The target is an antibiotic biosynthesis monooxygenase from Erythrobacteraceae.

Target sequence: MIVVIGSFRIPPSMVDVMRPVMEAMMNGSRAEEGCIEYTYALDAFDPGLVRVIEKWRDKQALEAHLRTVHIAEWRAQCSALAVSDRELTGYETKDDGFHF

Starting antibody Fv, numbered sequentially along each chain: VH: EVQLVESGGGLVQPGGSLRLSCAASGFTISQIAMHWVRQAPGKGLEWVAYIFLLIDSTSYADSVKGRFTISADTSKNTAYLQMNSLRAEDTAVYYCARDDMYETLAFDYWGQGTLVTVSS VL: DIQMTQSPSSLSASVGDRVTITCRASQSINVFLAWYQQKPGKAPKLLIYSASRLYSGVPSRFSGSRSGTDFTLTISSLQPEDFATYYCQQSGSPPETFGQGTKVEIK

Predicted complex (target, then binder):
């Protein structure tokens, strides 16, 4: 399993404009066969900071994700709406983890 | 400033081997995809191989599978193309190119190219 | 593998002319098509990505469009520096593949 964790910034004044764009990206990604989780979450205390959590079945699923129409549309909107400071880190896990 | 510099081209006999290098500066190769693209004299562009270290992904054109190996050394910020069992049809200028998979999914920076001549 | 059929193979045009070059993909590649310009003895340069997005620093006389699997590069008013060979390239389905190129000659 591949886990991706990170963040990006939206100008705080643009969050409401970006909300439907983020929803479209999440819905498109969640419909992909190899997607286990795809979430954008607003940080509770840092206006305009968005936390990113993704889970992919394998590396092939993540690579296929990079070639989707919804990611191309997302990239275009990010450029137009001044999304910045994108930092993502990928981890390859040995199993599905453990439950608390 | 982003730069890519190829080296290691030259004249080689059929069945011989060469190792091409692509030294990168202005970015870290471990975070993006690196490609090799070749151009035979007077011909068009042909994609050869790519490496995306972030997800440990490699791929090759059918014409080079089993003969060519793409690799990278992150400590030197350099990609390599090991070419074995060379044939006359491998004669070309070899370019390395950066693929910004996060913005363009296209080759936004190219090296100057290095000439490989396979002479029978 | 996805074949990219590029046409024409060459054309001659005058400065100020509108020039169009087409590529057809053998299968769907969504929007994942790039256009490159290459001058003799030089590496290619990116012009257009994602079928219609203008790369930074590229003059606005260049534009790209898509209709299904048909892609078009347009130069709205040809300039002397646009004398070059142009290539399309798909990145929607590995292996990446190029069209055979279009040589644009100024007459």
């Amino acid at each position: 399993m591949i886990v991706v964790i990170g963040s990006f910034r939206i100008p705080p004044s643009m969050v409401d404009v970006m909300r439907p764009v983020m929803e479209a990206m999440m819905n498109g990604s969640r419909a992909e066969e190899g997607c286990i989780e795809y979430t954008y979450a607003l940080d509770a205390f840092d206006p305009g900071l968005v936390r990113v959590i993704e889970k992919w079945r394998d590396k092939q699923a993540l690579e296929a994700h990079l070639r989707t129409v919804h990611i191309a549309e997302w990239r275009a909107q990010c450029s137009a709406l001044a999304v910045s400071d994108r930092e993502l880190t990928g981890y390859e896990t040995k199993d599905d983890g453990f439950h608390f | 400033e982003v730069q890519l510099v190829e080296s290691g081209g030259g004249l080689v006999q059929p069945g011989g081997s060469l190792r091409l290098s692509c030294a990168a500066s202005g970015f870290t190769i471990s975070q993006i995809a690196m490609h090799w693209v070749r151009q035979a004299p007077g011909k068009g562009l042909e994609w050869v191989a790519y490496i995306f270290l972030l997800i440990d992904s490699t791929s090759y054109a059918d014409s080079v599978k089993g003969r060519f190996t793409i690799s990278a050394d992150t400590s030197k910020n350099t990609a390599y193309l090991q070419m074995n069992s060379l044939r006359a049809e491998d004669t070309a200028v070899y370019y390395c190119a950066r693929d910004d998979m996060y913005e363009t999914l296209a080759f936004d920076y190219w090296g100057q190219g290095t000439l490989v001549t396979v002479s029978s | 593998d996805i074949q990219m059929t590029q046409s024409p193979s060459s054309l001659s045009a005058s400065v100020g002319d509108r020039v169009t070059i087409t590529c057809r993909a053998s299968q769907s590649i969504n929007v994942f098509l790039a256009w490159y310009q290459q001058k003799p003895g030089k590496a290619p340069k990116l012009l257009i990505y994602s079928a219609s997005r203008l790369y930074s620093g590229v003059p606005s006389r260049f534009s790209g469009s898509r209709s299904g699997t048909d892609f078009t590069l347009t130069i709205s008013s040809l300039q002397p520096e646009d004398f070059a060979t142009y290539y399309c390239q798909q990145s929607g389905s590995p292996p990446e593949t190029f069209g055979q190129g279009t040589k644009v000659e100024i007459k």

Nothing here was measured in an experiment, so all structures and effects on binding are computational predictions.

## Round 1: light Gly92

Mutating light glycine 92 to tyrosine is predicted to diminish binding relative to the parent, meaning the best design so far, which here is the starting antibody. Light Gly92 sits in CDR-L3 and only grazes target Arg67, a helix residue. With tyrosine there, the complex can no longer be modelled with confidence. Glycine takes almost no room and allows unusual backbone angles, so a large ring may crowd the site or strain the loop. The mutation is dropped.

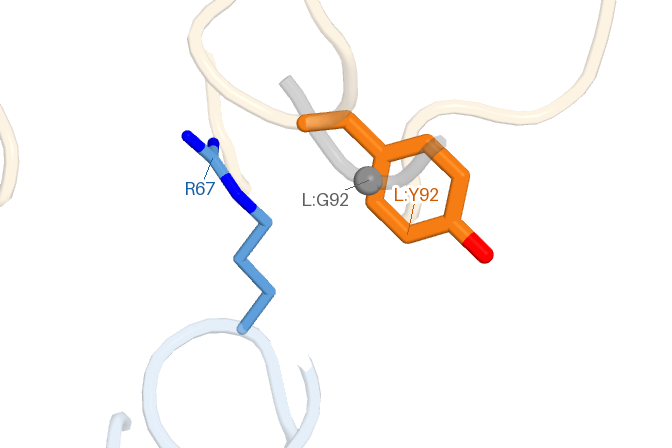
Light glycine 92 to tyrosine beside target Arg67, with the old side chain in gray, the new one in orange and target residues in blue. Throughout, dashed lines are the polar contacts of just the one model drawn; the description keeps to bonds found in a majority of the models.

## Round 2: light Glu96

Changing light glutamate 96 to tryptophan gives a design that is inferior by the score. In the parent, this CDR-L3 glutamate forms a salt bridge with target Arg67, while the mutant has no reliable pose. Tryptophan can stack against an arginine, but it is bulky and offers no negative charge, which this site probably needs. Glutamate stays.

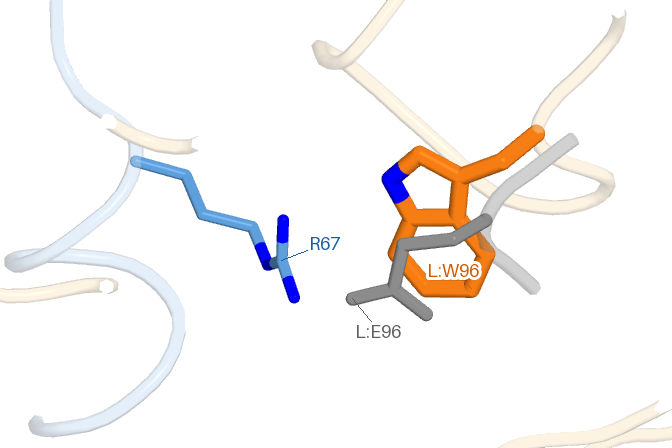
Light glutamate 96 to tryptophan, shown with target Arg67.

## Round 3: heavy Leu105

Heavy leucine 105 to isoleucine is predicted to diminish binding. The leucine, in CDR-H3, rests against target Arg67, and after the swap the antibody's placement becomes uncertain. The two side chains are equally large and similarly hydrophobic, but isoleucine branches closer to the backbone. Shape therefore seems to matter here, and the parent keeps its leucine.

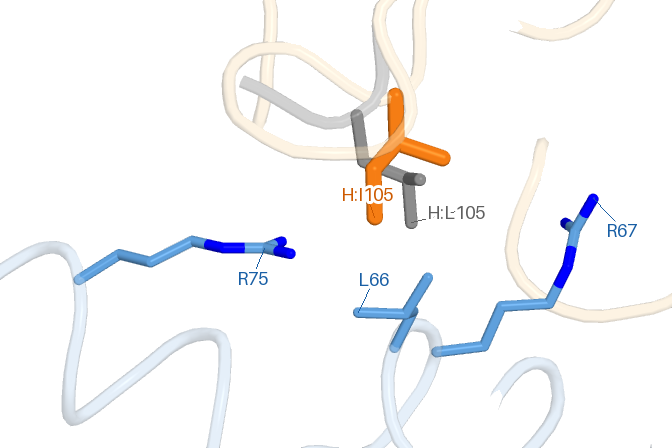
Heavy leucine 105 to isoleucine among target Leu66, Arg67 and Arg75.

## Round 4: light Ser91

With light serine 91 changed to alanine, the design is about level with the parent by the score. This CDR-L3 residue hydrogen-bonds to target Arg67 through its backbone, and alanine makes the same bond. A main-chain contact can survive a side-chain change, and the serine hydroxyl appears to add little. With nothing gained, the mutation is not kept.

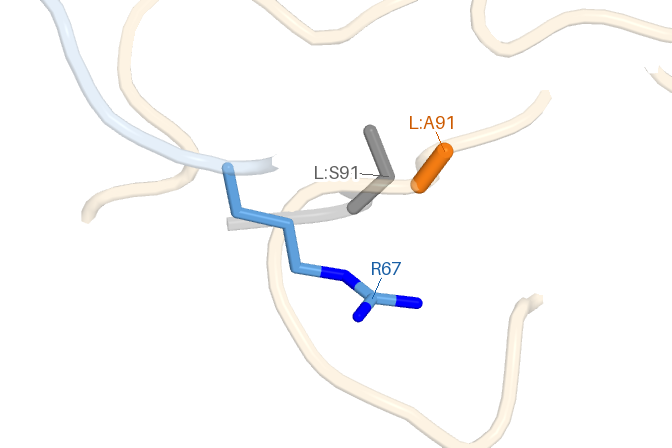
Light serine 91 to alanine next to target Arg67.

## Round 5: light Phe32

Replacing light phenylalanine 32 with leucine is inferior by the score. The CDR-L1 ring lies against target Arg67, Thr68 and Ala72, whereas the leucine variant yields no trustworthy binding arrangement. Leucine is still hydrophobic, but it probably cannot cover this patch as a broad, flat ring does. Phenylalanine is retained.

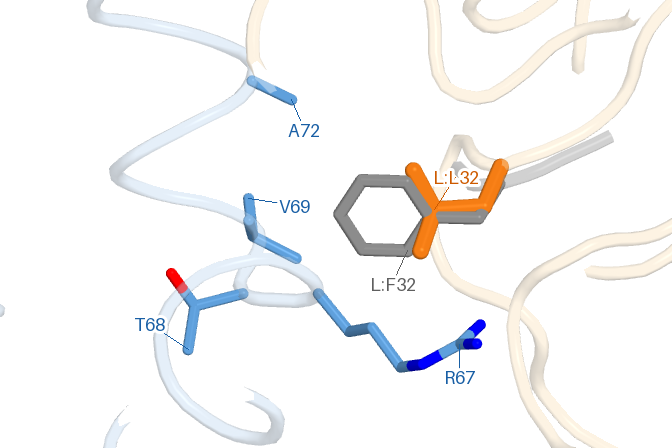
Light phenylalanine 32 to leucine, with target Arg67, Thr68, Val69 and Ala72.

## Round 6: heavy Leu105

Mutating heavy leucine 105 to proline is predicted to diminish binding. As with isoleucine, the packing against target Arg67 gives way to a complex that cannot be placed confidently. Proline has a shorter reach and restricts the backbone. Both substitutions move bulk toward the main chain, which suggests that CDR-H3 needs leucine's reach and shape here. The parent is unchanged.

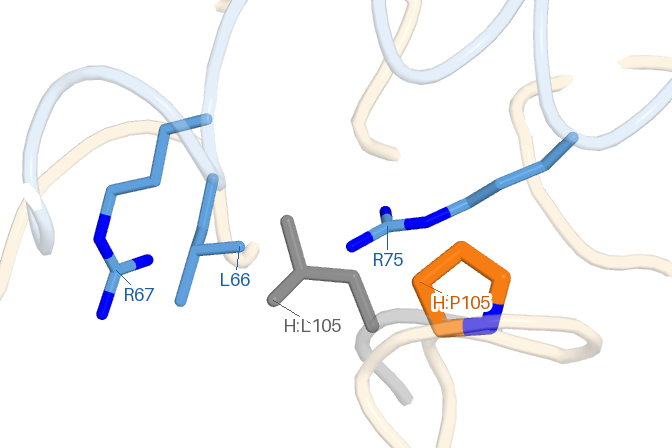
Heavy leucine 105 to proline near target Leu66, Arg67 and Arg75.

## Round 7: light Ser50

Light serine 50 to glutamine leaves predicted binding essentially unchanged. The CDR-L2 serine has no consistent contact with the target, while the longer glutamine reaches target Ala72. An added contact need not be a useful one: a flexible polar side chain against a methyl group may gain only about as much as it costs to hold still. Serine remains.

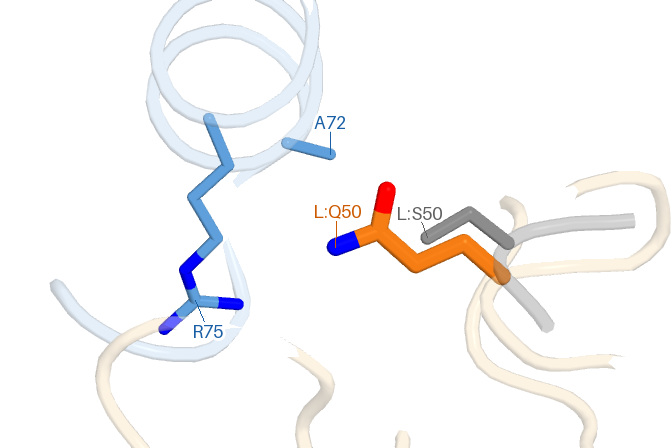
Light serine 50 to glutamine, shown with target Ala72 and Arg75.

## Round 8: heavy Tyr50

Exchanging heavy tyrosine 50 for tryptophan makes little difference by the score. The tyrosine, in CDR-H2, hydrogen-bonds to target Glu63, and tryptophan packs against that same residue instead. The larger ring may make up for the missing bond with extra surface. The trade brings no advantage, so tyrosine stays.

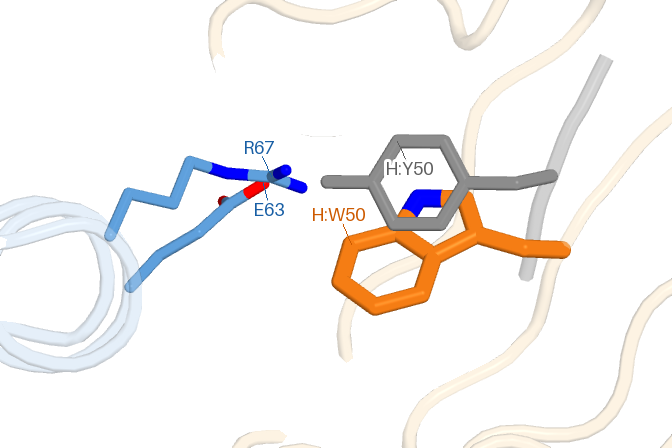
Heavy tyrosine 50 to tryptophan beside target Glu63 and Arg67.

## Round 9: heavy Phe107

Heavy phenylalanine 107 to leucine is predicted to boost binding. Neither side chain at this CDR-H3 position makes steady contact with the target. The visible change is elsewhere, where heavy Tyr50 gains a hydrogen bond to target Arg67. The base of CDR-H3 commonly packs between the heavy and light domains, so a smaller residue may let the binding loops settle differently, though the contacts do not establish this. The mutant becomes the parent.

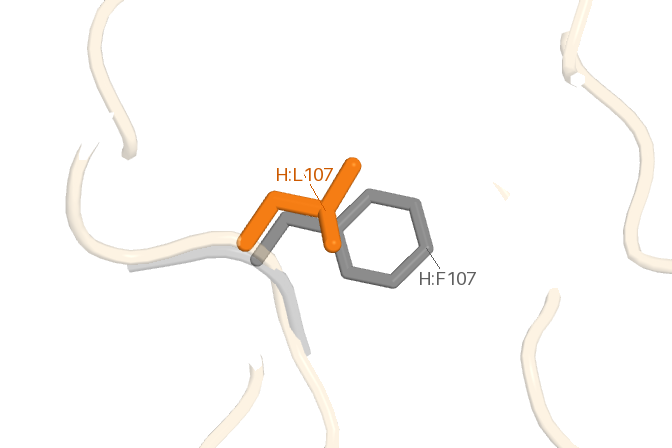
Heavy phenylalanine 107 to leucine, with no target residue close enough to be drawn.

## Round 10: heavy Tyr50

On the new parent, heavy tyrosine 50 to isoleucine is inferior by the score. Tyrosine now hydrogen-bonds to both target Glu63 and Arg67, whereas isoleucine only brushes Arg67. Nearby, heavy Ile55 loses its packing on target Glu63, and heavy Asp56 loses its salt bridge to target Lys59.

Other contacts appear along a target strand, where heavy Gln31 bonds to the Leu88 backbone and heavy Leu54 meets Thr89 and Gly90, but they evidently do not compensate. Given that tryptophan was tolerated, heavy position 50 seems to need a side chain large enough to engage target Glu63. The mutation is discarded.

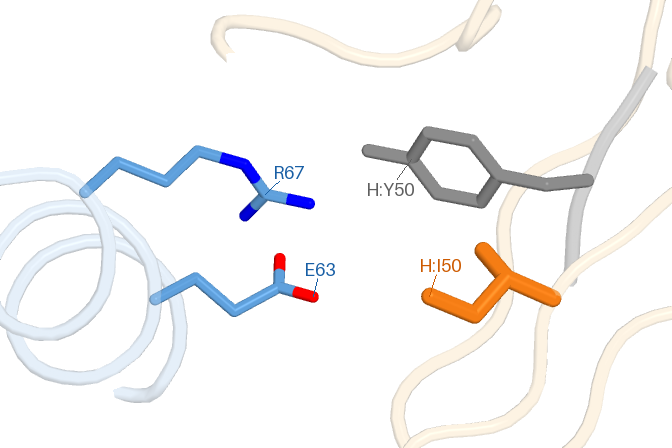
Heavy tyrosine 50 to isoleucine, with target Glu63 and Arg67.

## Round 11: heavy Glu103

Changing heavy glutamate 103 to isoleucine produces a design on a par with the parent by the score. The CDR-H3 glutamate makes only marginal contact with target Arg75, and isoleucine skims both Arg75 and Arg86. Heavy Gln31 and Leu54 gain the same strand contacts as in round 10, while heavy Asp56 loses its salt bridge to target Lys59 and light Asn30 leaves target Val69. These shifts may cancel out, and the negative charge appears dispensable. The parent stands.

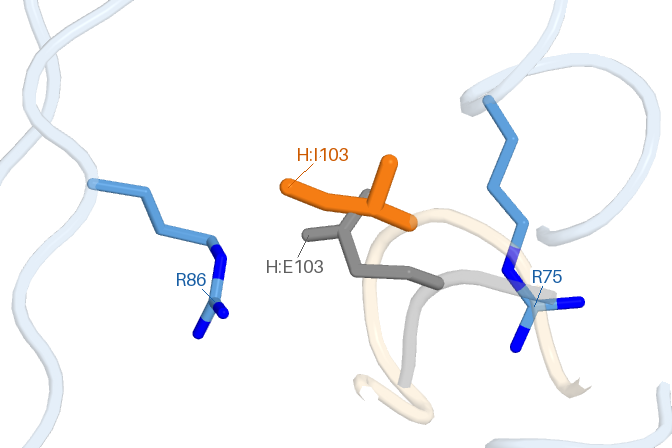
Heavy glutamate 103 to isoleucine near target Arg75 and Arg86.

## Round 12: heavy Ser57

Heavy serine 57 to tyrosine is predicted to boost binding by a large margin. The CDR-H2 serine offers a hydrogen bond to target Glu63, while tyrosine lies across Lys59, Gln60 and Glu63 on the target helix. Although these residues have charged or polar tips, their carbon stems provide a surface for an aromatic ring, which probably accounts for much of the gain.

The wider interface adjusts too. Heavy Tyr50 now packs against target Glu63, and heavy Gln31 meets target Glu87 and bonds to the backbone of Leu88. Heavy Ile55 gives up its contact with target Glu63, and heavy Asp56 its salt bridge to target Lys59, so neither seems essential. Heavy Tyr57 joins heavy Leu107 in the parent.

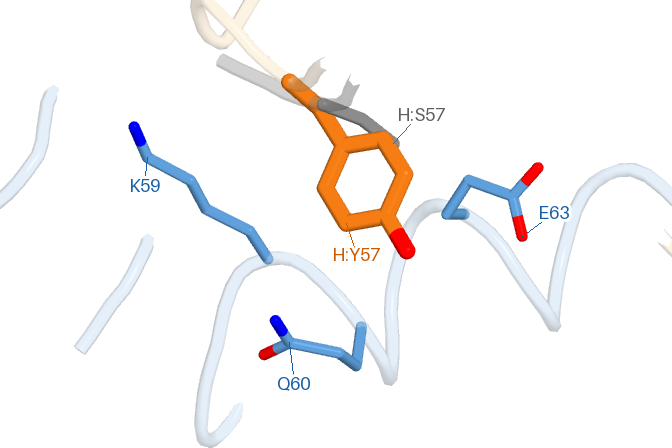
Heavy serine 57 to tyrosine with target Lys59, Gln60 and Glu63, the old binder laid onto the new pose.

## Round 13: light Pro94

Mutating light proline 94 to leucine makes the design far inferior by the score. Both residues pack against target Arg67 from CDR-L3, but in the mutant heavy Tyr50 loses its hydrogen bond to that arginine. Leucine is larger and leaves the backbone freer, so it may disturb the arrangement around target Arg67. These modest contact changes do not explain the size of the drop. Proline is kept.

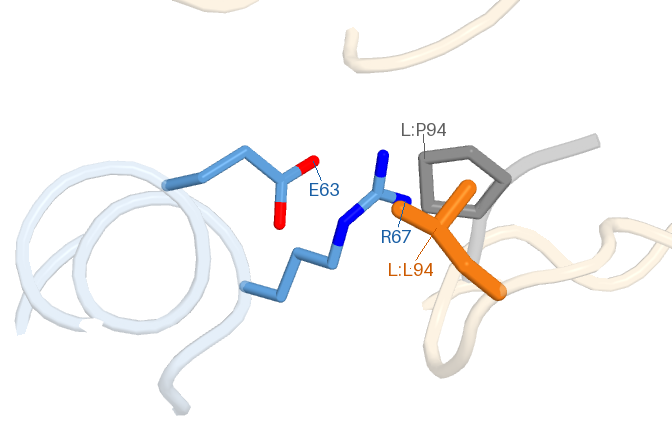
Light proline 94 to leucine beside target Glu63 and Arg67.

## Round 14: light Arg53

Light arginine 53 to lysine is predicted to diminish binding sharply. The CDR-L2 arginine packs against target Ala76, which lysine hardly reaches. Across the interface, heavy Gln31 loses its contacts with target Glu87 and Leu88, and heavy Leu54 also comes off Leu88. Since the positive charge is preserved, arginine's length and flat tip are the likelier assets, perhaps steadying the orientation of the whole antibody. The mutation is dropped.

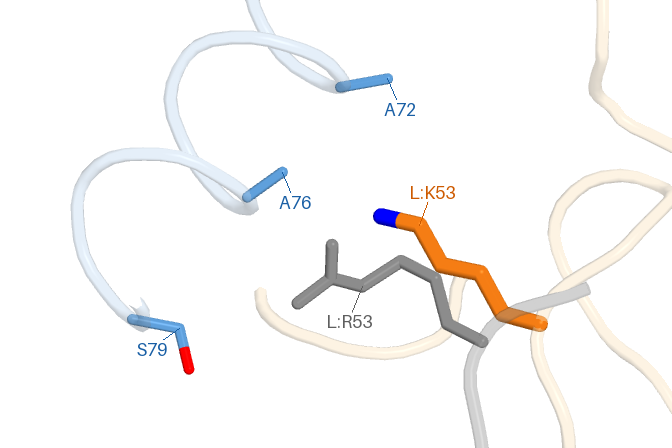
Light arginine 53 to lysine, with target Ala72, Ala76 and Ser79.

## Round 15: heavy Glu103

Replacing heavy glutamate 103 with valine is superior by the score. In the current parent, the glutamate forms a salt bridge with target Arg86. Valine gives this up and only lightly touches target Arg75 and Arg86, while heavy Gln31 gains a hydrogen bond to the backbone of target Arg86.

Exposed salt bridges often contribute little, because water competes for both charges, and a compact side chain may let neighbouring loops sit better. The similar isoleucine was neutral, but on an earlier parent, so the difference could reflect either size or background. Heavy Val103 is carried forward.

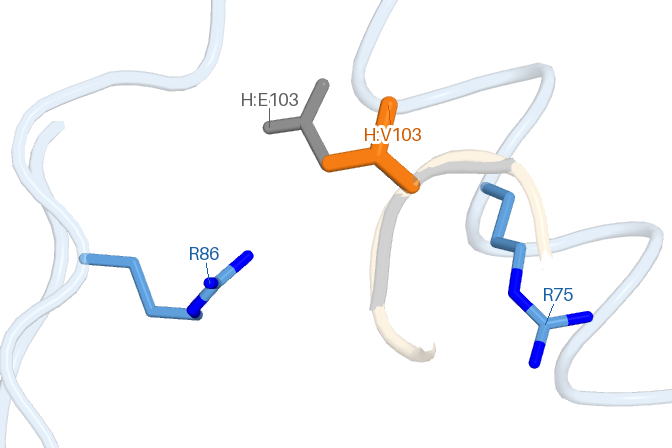
Heavy glutamate 103 to valine near target Arg75 and Arg86.

## Round 16: light Pro94

Light proline 94 to leucine, now made on the parent carrying heavy Val103, leaves predicted binding about the same. As in round 13, leucine keeps the packing on target Arg67 and heavy Tyr50 loses its bond to that residue. The same contact changes thus accompany very different outcomes, so the lost bond alone cannot explain the earlier drop. The effect may depend on the background or partly reflect variability in the predictions. Proline stays.

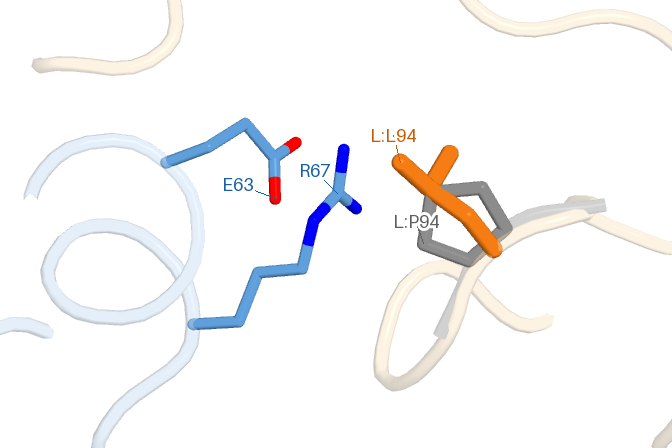
Light proline 94 to leucine in the heavy Val103 background, with target Glu63 and Arg67.

## The overall best design

The best design comes from round 15. It carries heavy phenylalanine 107 to leucine, heavy serine 57 to tyrosine and heavy glutamate 103 to valine, with the light chain unchanged. It is far superior to the start by the score, and its interface is predicted with confidence.

Final sequence: VH: EVQLVESGGGLVQPGGSLRLSCAASGFTISQIAMHWVRQAPGKGLEWVAYIFLLIDYTSYADSVKGRFTISADTSKNTAYLQMNSLRAEDTAVYYCARDDMYVTLALDYWGQGTLVTVSS VL: DIQMTQSPSSLSASVGDRVTITCRASQSINVFLAWYQQKPGKAPKLLIYSASRLYSGVPSRFSGSRSGTDFTLTISSLQPEDFATYYCQQSGSPPETFGQGTKVEIK

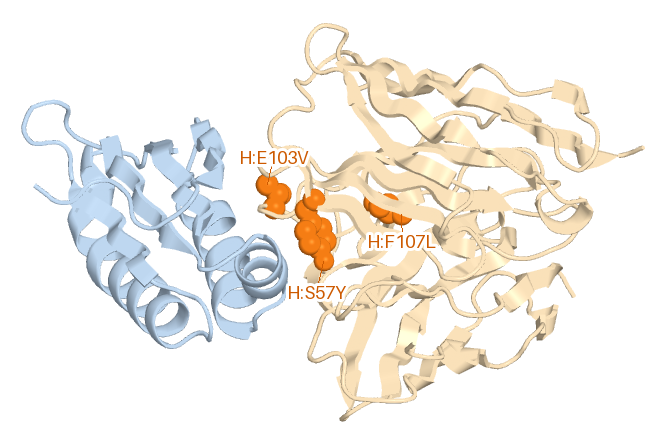
The whole final complex, with the target in pale blue, the binder in pale orange and the side chains that differ from the start as orange spheres.

## What this target wants from a binder

The predictions favor a closely fitted pocket around target Arg67: a negative charge at light Glu96, a flat ring at light Phe32, leucine's shape at heavy 105 and a backbone hydrogen bond from light 91. Glycine is the safer choice at light 92, as is proline at light 94, though the evidence there is mixed.

Along the target helix bearing Lys59, Gln60 and Glu63, they favor aromatic side chains. Heavy Tyr57 brings the largest predicted gain, and heavy 50 accepts tyrosine or tryptophan. Opposite target Ala76, light 53 prefers arginine. Within CDR-H3, valine at heavy 103 and leucine at heavy 107 help despite little or no direct contact.

The final model also has heavy Phe52, Met101 and Tyr102 covering target Leu66, heavy Gln31 and Leu54 along the target strand around Leu88, and heavy Asp100 paired with target Arg86. These positions were never mutated, so their preferences are untested.

The predictions argue against large rings at light 92 or 96, against isoleucine at heavy 50, and against seemingly conservative swaps at light 32, light 53 and heavy 105. They also caution against protecting every salt bridge: the one to target Arg67 appears important, while those from heavy Asp56 and Glu103 are lost in designs with better predicted binding.